The target was the archaeal transcription elongation factor Spt4.

Target sequence: MARRTSLVACKNCGTLVPRGSKVCPECGSTQFTENWSGMLVIIDPENSAIARELGIEKPVRKAILIGKKVMI

Starting nanobody, numbered sequentially along the chain: QVQLQESGGGLVQPGGSLRLSCAASGLISSIKIVGWFRQAPGKEREFVAMILPVLDPTDYADSVKGRFTISRDNGKNTVYLQMDSLKPEDTAVYYCAAASSLPALVDRPENYDSWGQGTQVTVSS

All structures and binding outcomes here were computed, and none was measured at the bench.

The first mutant carried p.Leu105Tyr in CDR3, where the leucine rested against target Lys69. The substitution was predicted to be advantageous, and this mutant became the current lead. Tyrosine lay against both Lys68 and Lys69 of the target, probably because a broad aromatic ring suits the long hydrocarbon stems of lysines.

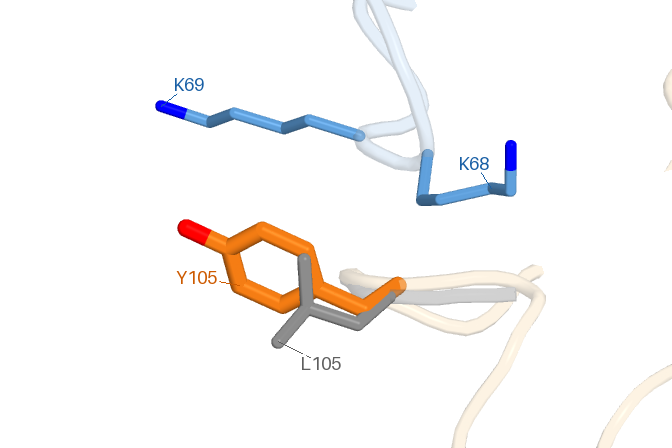
The p.Leu105Tyr site with target Lys68 and Lys69, showing the old side chain in gray, the new one in orange and target residues in blue. Throughout, dashed lines are the polar contacts of just the one model drawn; some don't hold up in repeat predictions, and the text doesn't count them.

Next door, binder Ala104 shared a backbone hydrogen bond with target Val70. Its substitution, p.Ala104Ser, was predicted to be tolerated, leaving the current lead in place. Serine kept the bond, which uses only main-chain atoms, and its hydroxyl added no contact.

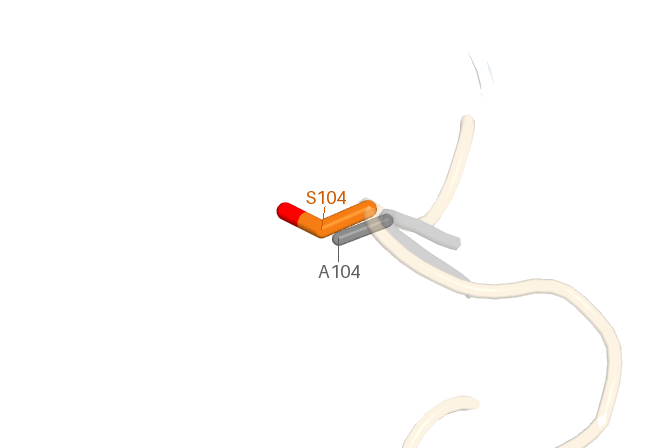
The p.Ala104Ser site, with no target residue near enough to draw.

The substitution p.Asp107Tyr replaced a CDR3 aspartate that leaned on target Lys68. By the score, this mutant was far inferior. It could not be placed confidently on the target, so its contacts were unknown. Losing a negative charge beside the lysine, or forcing in a bulky ring, may have been responsible.

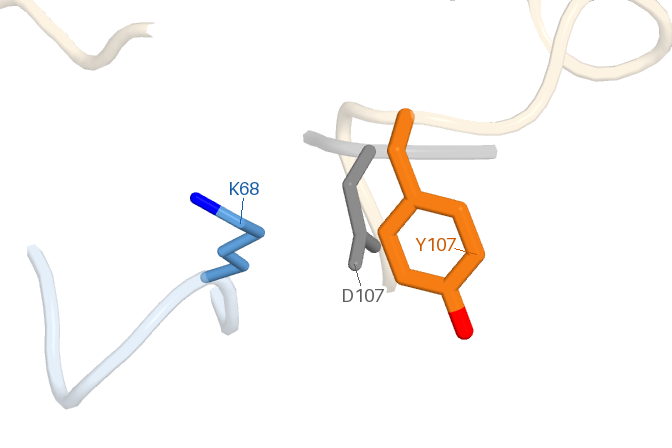
The p.Asp107Tyr site with target Lys68.

One mutant combined p.Thr58Val in CDR2 with p.Tyr105Gln. The threonine only grazed target Ser37 and Leu65, while the tyrosine covered target Lys68 and Lys69. The pair was predicted to be damaging. Val58 made a backbone hydrogen bond to Ser37, but Gln105 merely brushed Lys68. Lost aromatic packing was a plausible cause, although the two effects could not be separated.

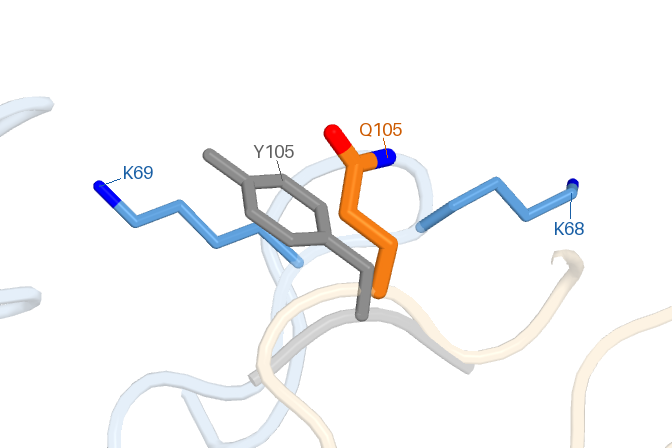
The p.Tyr105Gln site with target Lys68 and Lys69.

With p.Leu102Glu, a charge replaced the CDR3 leucine that sat against target Ile72. The result was inferior by the score. Glutamate found no lasting partner, and new contacts from binder Val54 to target Leu54 and binder Asp59 to target Leu65 did not compensate. A carboxylate, which prefers water, was probably a poor match for the nonpolar isoleucine.

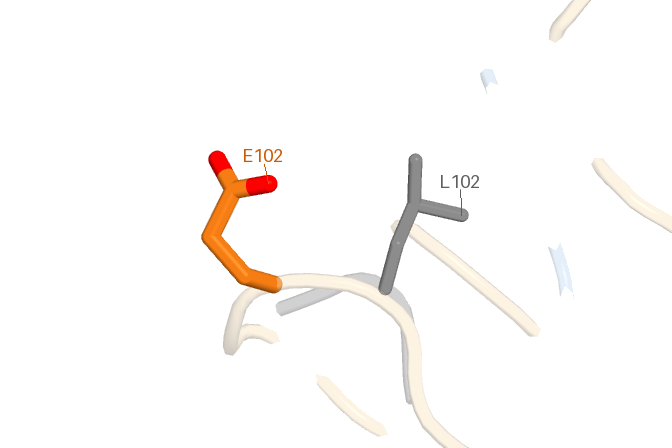
The p.Leu102Glu site, with the old binder laid onto the new pose and no target residue near enough to draw.

The substitutions p.Val106Tyr and p.Asp107Tyr were then made together. Both original residues touched target Lys68, and the valine also bonded to it backbone to backbone. This combination was predicted to be severely damaging. No reliable binding arrangement emerged. Since p.Asp107Tyr had done the same alone, the mutant said little about tyrosine at position 106.

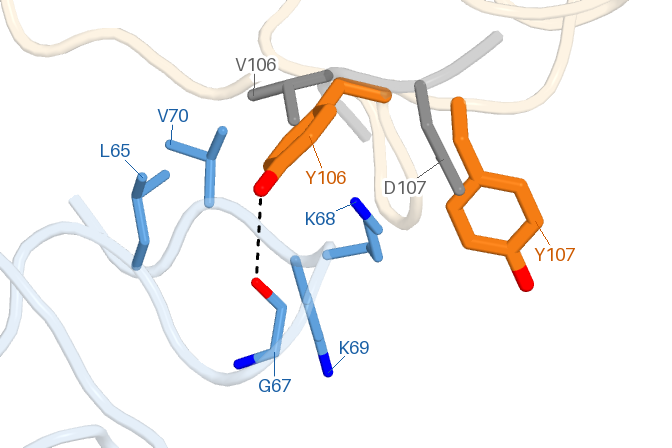
The p.Val106Tyr and p.Asp107Tyr sites with target Leu65 and Gly67 through Val70.

In CDR2, p.Leu52Phe and p.Val54Ile enlarged two residues that only skimmed target Ile64 and Ile72, respectively. Superior by the score, this mutant took over as the current lead. Phe52 nestled against target Ile64, Leu65 and Val70, whereas Ile54 held no stable contact. Binder Pro57 also gained target Gly38, and binder Pro103 gained target Val70. The contacts suggested that the ring filled a hydrophobic patch, but neither substitution was tested alone.

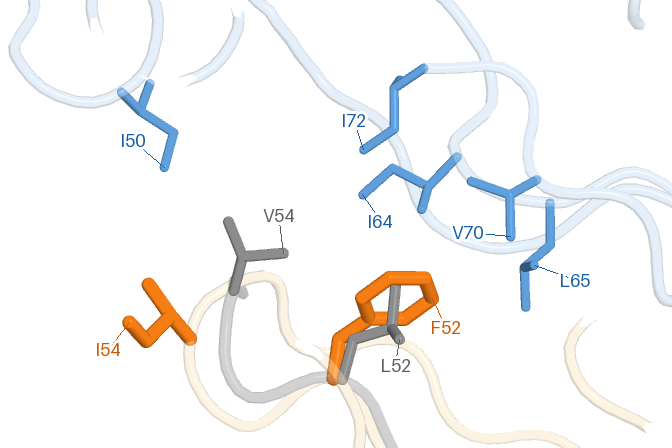
The p.Leu52Phe and p.Val54Ile sites with target Ile50, Ile64, Leu65, Val70 and Ile72.

Binder Pro103, now resting on target Val70, lost its ring through p.Pro103Gly. The prediction was that this was damaging. Glycine made only glancing contact with target Val70 and Ile72, although binder Leu102 reached Val70. Exchanging the most constrained residue for the most flexible may have loosened CDR3.

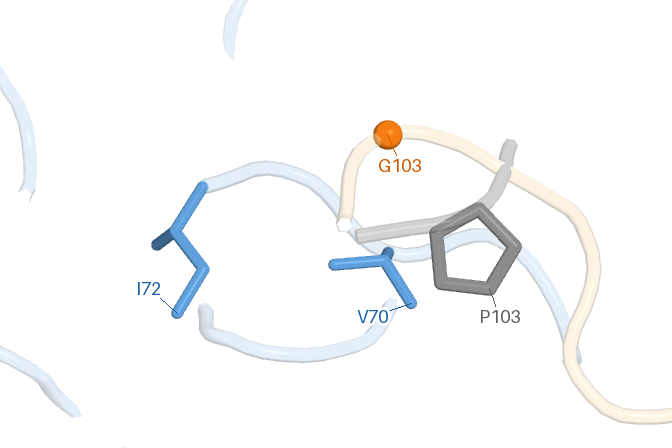
The p.Pro103Gly site with target Val70 and Ile72, the old binder laid onto the new pose.

In CDR1, p.Lys32Glu reversed the charge of a lysine that formed a salt bridge with target Glu53. This mutant was inferior to the current lead by the score. Two negative groups now sat close together, and their repulsion was the likely cause. Binder Leu55 also came off target Ile50, and binder Pro103 off target Val70.

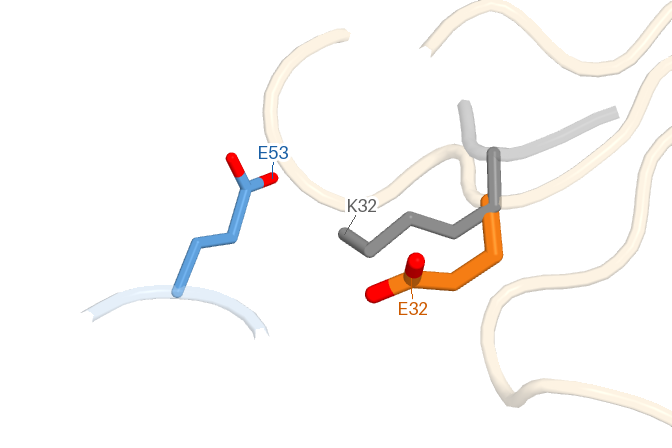
The p.Lys32Glu site with target Glu53.

The CDR2 proline lying against target Gly38 and Ile64 was exchanged in p.Pro57Ile. This was predicted to be tolerated, and the current lead stayed. Isoleucine held only Ile64. Binder Phe52 traded target Leu65 and Val70 for Ile72, binder Ile54 reached target Glu53, binder Leu55 reached target Leu54, and binder Pro103 left Val70. The gains and losses apparently balanced.

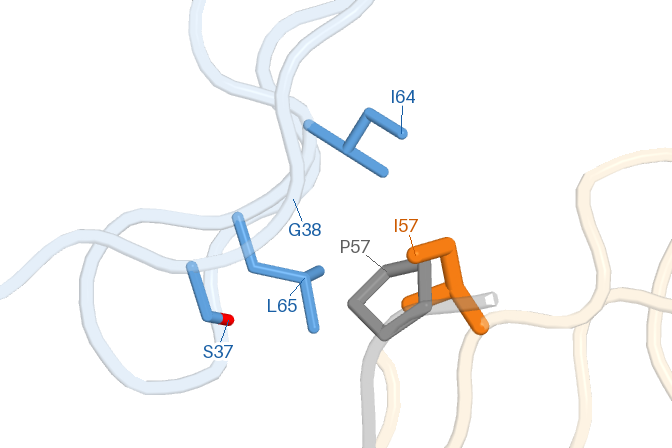
The p.Pro57Ile site with target Ser37, Gly38, Ile64 and Leu65.

Back in CDR3, p.Pro103Met put a long, flexible side chain in place of the proline on target Val70. The score marked it as inferior. Methionine scarcely reached Val70, and binder Leu55 lost target Ile50. Because both a smaller and a larger replacement had fared poorly, proline's hold on the loop's shape seemed more important than bulk.

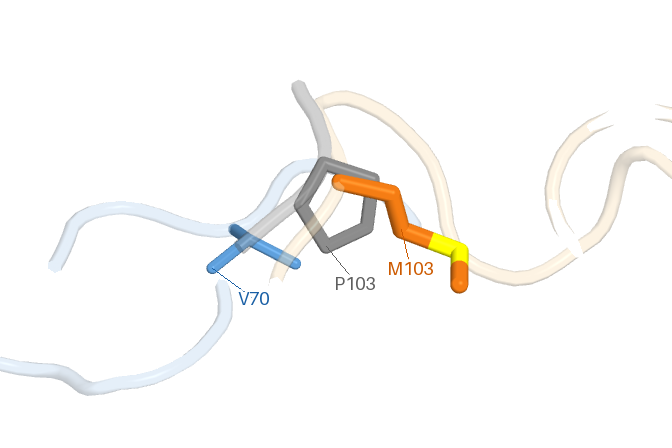
The p.Pro103Met site with target Val70.

The substitution p.Pro57Leu revisited the proline that touched target Gly38 and Ile64. It was predicted to be advantageous and was carried forward in the current lead. Leucine met both Ile64 and Leu65 of the target. Binder Phe52 moved from Leu65 and Val70 to target Leu54 and Ile72, binder Ile54 gained target Ile50, and binder Pro103 left Val70. Leucine branches farther from the backbone than isoleucine, which may have let it reach Leu65 where its isomer had not.

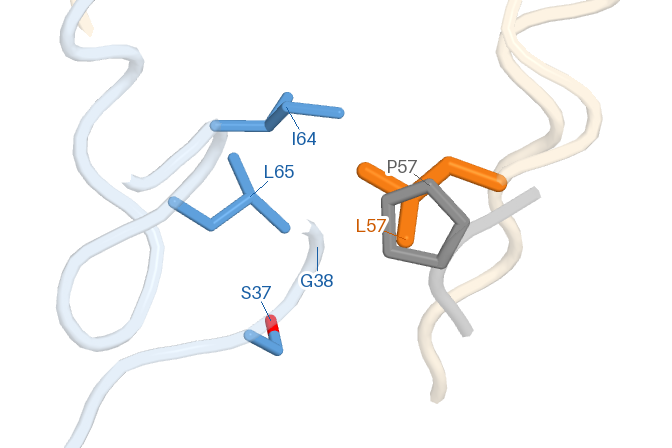
The p.Pro57Leu site with target Ser37, Gly38, Ile64 and Leu65.

Another mutant paired p.Lys32Arg, at the salt bridge to target Glu53, with p.Val106Ile, at the valine that touched and hydrogen-bonded to target Lys68. Together they were predicted to be tolerated, and neither was kept. Arginine retained the positive charge but hardly met Glu53, while isoleucine preserved both Lys68 interactions and added target Leu65. A loss may have offset a gain, or both may have mattered little.

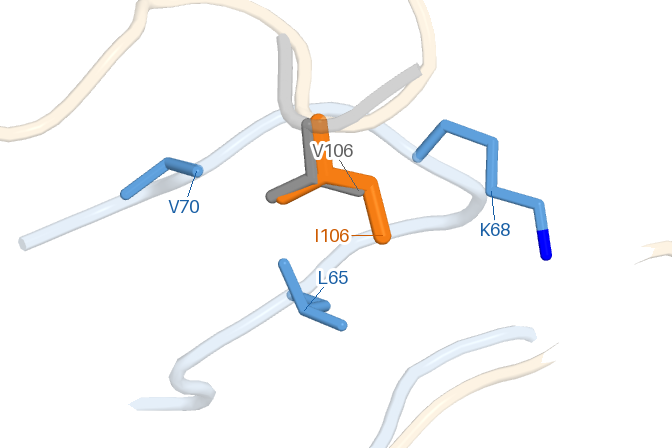
The p.Val106Ile site with target Leu65, Lys68 and Val70.

The substitutions p.Ala104Tyr and p.Tyr105Asp altered the alanine bonded to the backbone of target Val70 and the tyrosine then resting on target Lys69. By the score, the double mutant was inferior. Tyr104 kept the backbone bond and binder Pro103 regained Val70, but Asp105 only grazed the two target lysines, and binder Lys65 came close to the like charge of target Lys68. An opposite charge seemed a poor replacement for ring packing, though Tyr104 could have shared the blame.

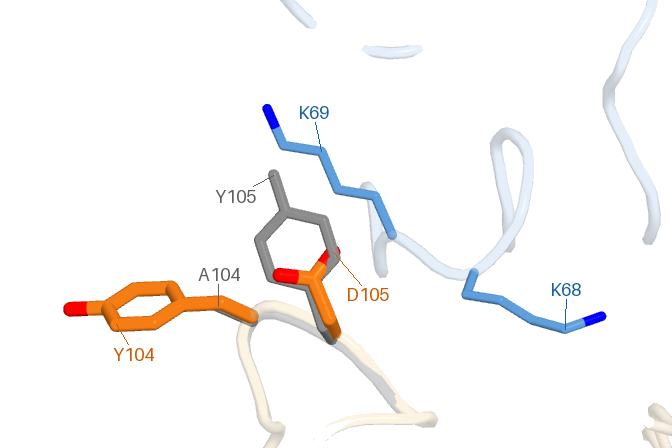
The p.Ala104Tyr and p.Tyr105Asp sites with target Lys68 and Lys69.

With p.Ala104Gly, the residue bonded to the backbone of target Val70 lost its methyl group. The modelling predicted this to be tolerated, and the current lead retained alanine. The bond survived, as it had with serine and tyrosine, suggesting that this position worked mainly through its backbone.

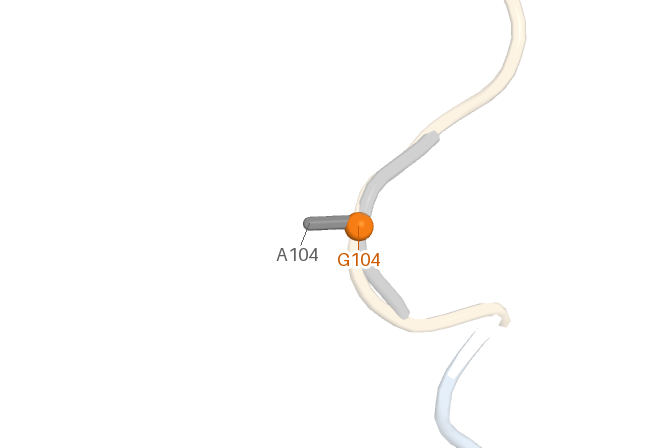
The p.Ala104Gly site, with no target residue near enough to draw.

In CDR2, p.Leu55Val shortened a side chain that lay against target Leu54 and Ile64. This mutant was superior by the score and became the current lead. Valine kept only Ile64, so the contacts did not explain the gain.

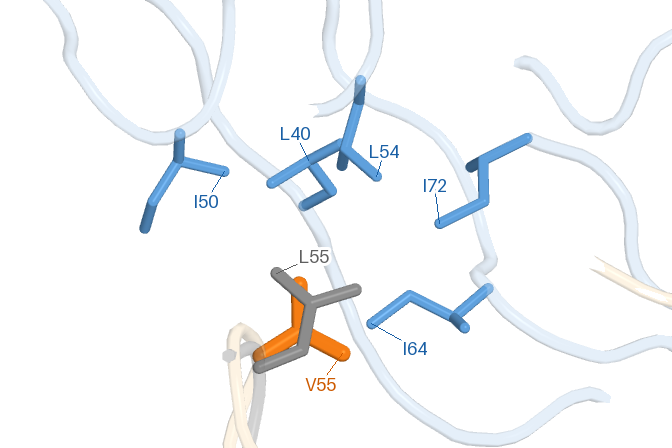
The p.Leu55Val site with target Leu40, Ile50, Leu54, Ile64 and Ile72.

That mutant was the best overall, carrying p.Leu52Phe, p.Val54Ile, p.Leu55Val, p.Pro57Leu and p.Leu105Tyr. It was far superior to the starting nanobody by the score, and its interface was predicted with confidence.

Final sequence: QVQLQESGGGLVQPGGSLRLSCAASGLISSIKIVGWFRQAPGKEREFVAMIFPIVDLTDYADSVKGRFTISRDNGKNTVYLQMDSLKPEDTAVYYCAAASSLPAYVDRPENYDSWGQGTQVTVSS

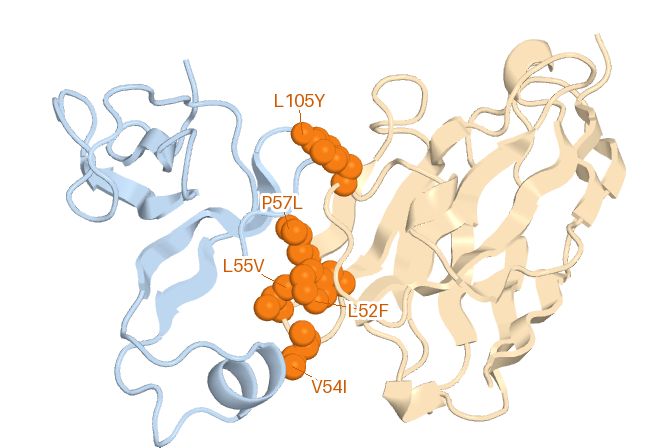
The final complex, with the target in pale blue, the binder in pale orange and side chains differing from the start as orange spheres.

For this target, the predictions favored hydrophobic CDR2 side chains over the surface formed by strand residues Ile64 and Leu65 and helix residues Ile50 and Leu54. The preferred binder set was Phe52, Ile54, Val55 and Leu57, and shape appeared to matter more than size alone. Nearby, binder Leu102 gave target Ile72 a nonpolar partner, and a positive residue at binder position 32 suited target Glu53.

The other anchor was the target loop from Lys68 to Val70. Its Lys68 was surrounded by binder Phe47, a salt bridge from Asp59, a backbone hydrogen bond from Tyr60, and contacts from Val106 and Asp107. Along CDR3, the predictions favored proline at 103, a small residue at 104, an aromatic ring at 105 and a branched aliphatic residue at 106, with 104 and 106 bonding to the target backbone. They disfavored glutamate at 32 or 102, glycine or methionine at 103 and, most strongly, tyrosine at 107. Glutamine and aspartate at 105 also looked worth avoiding, though each was seen only alongside another substitution.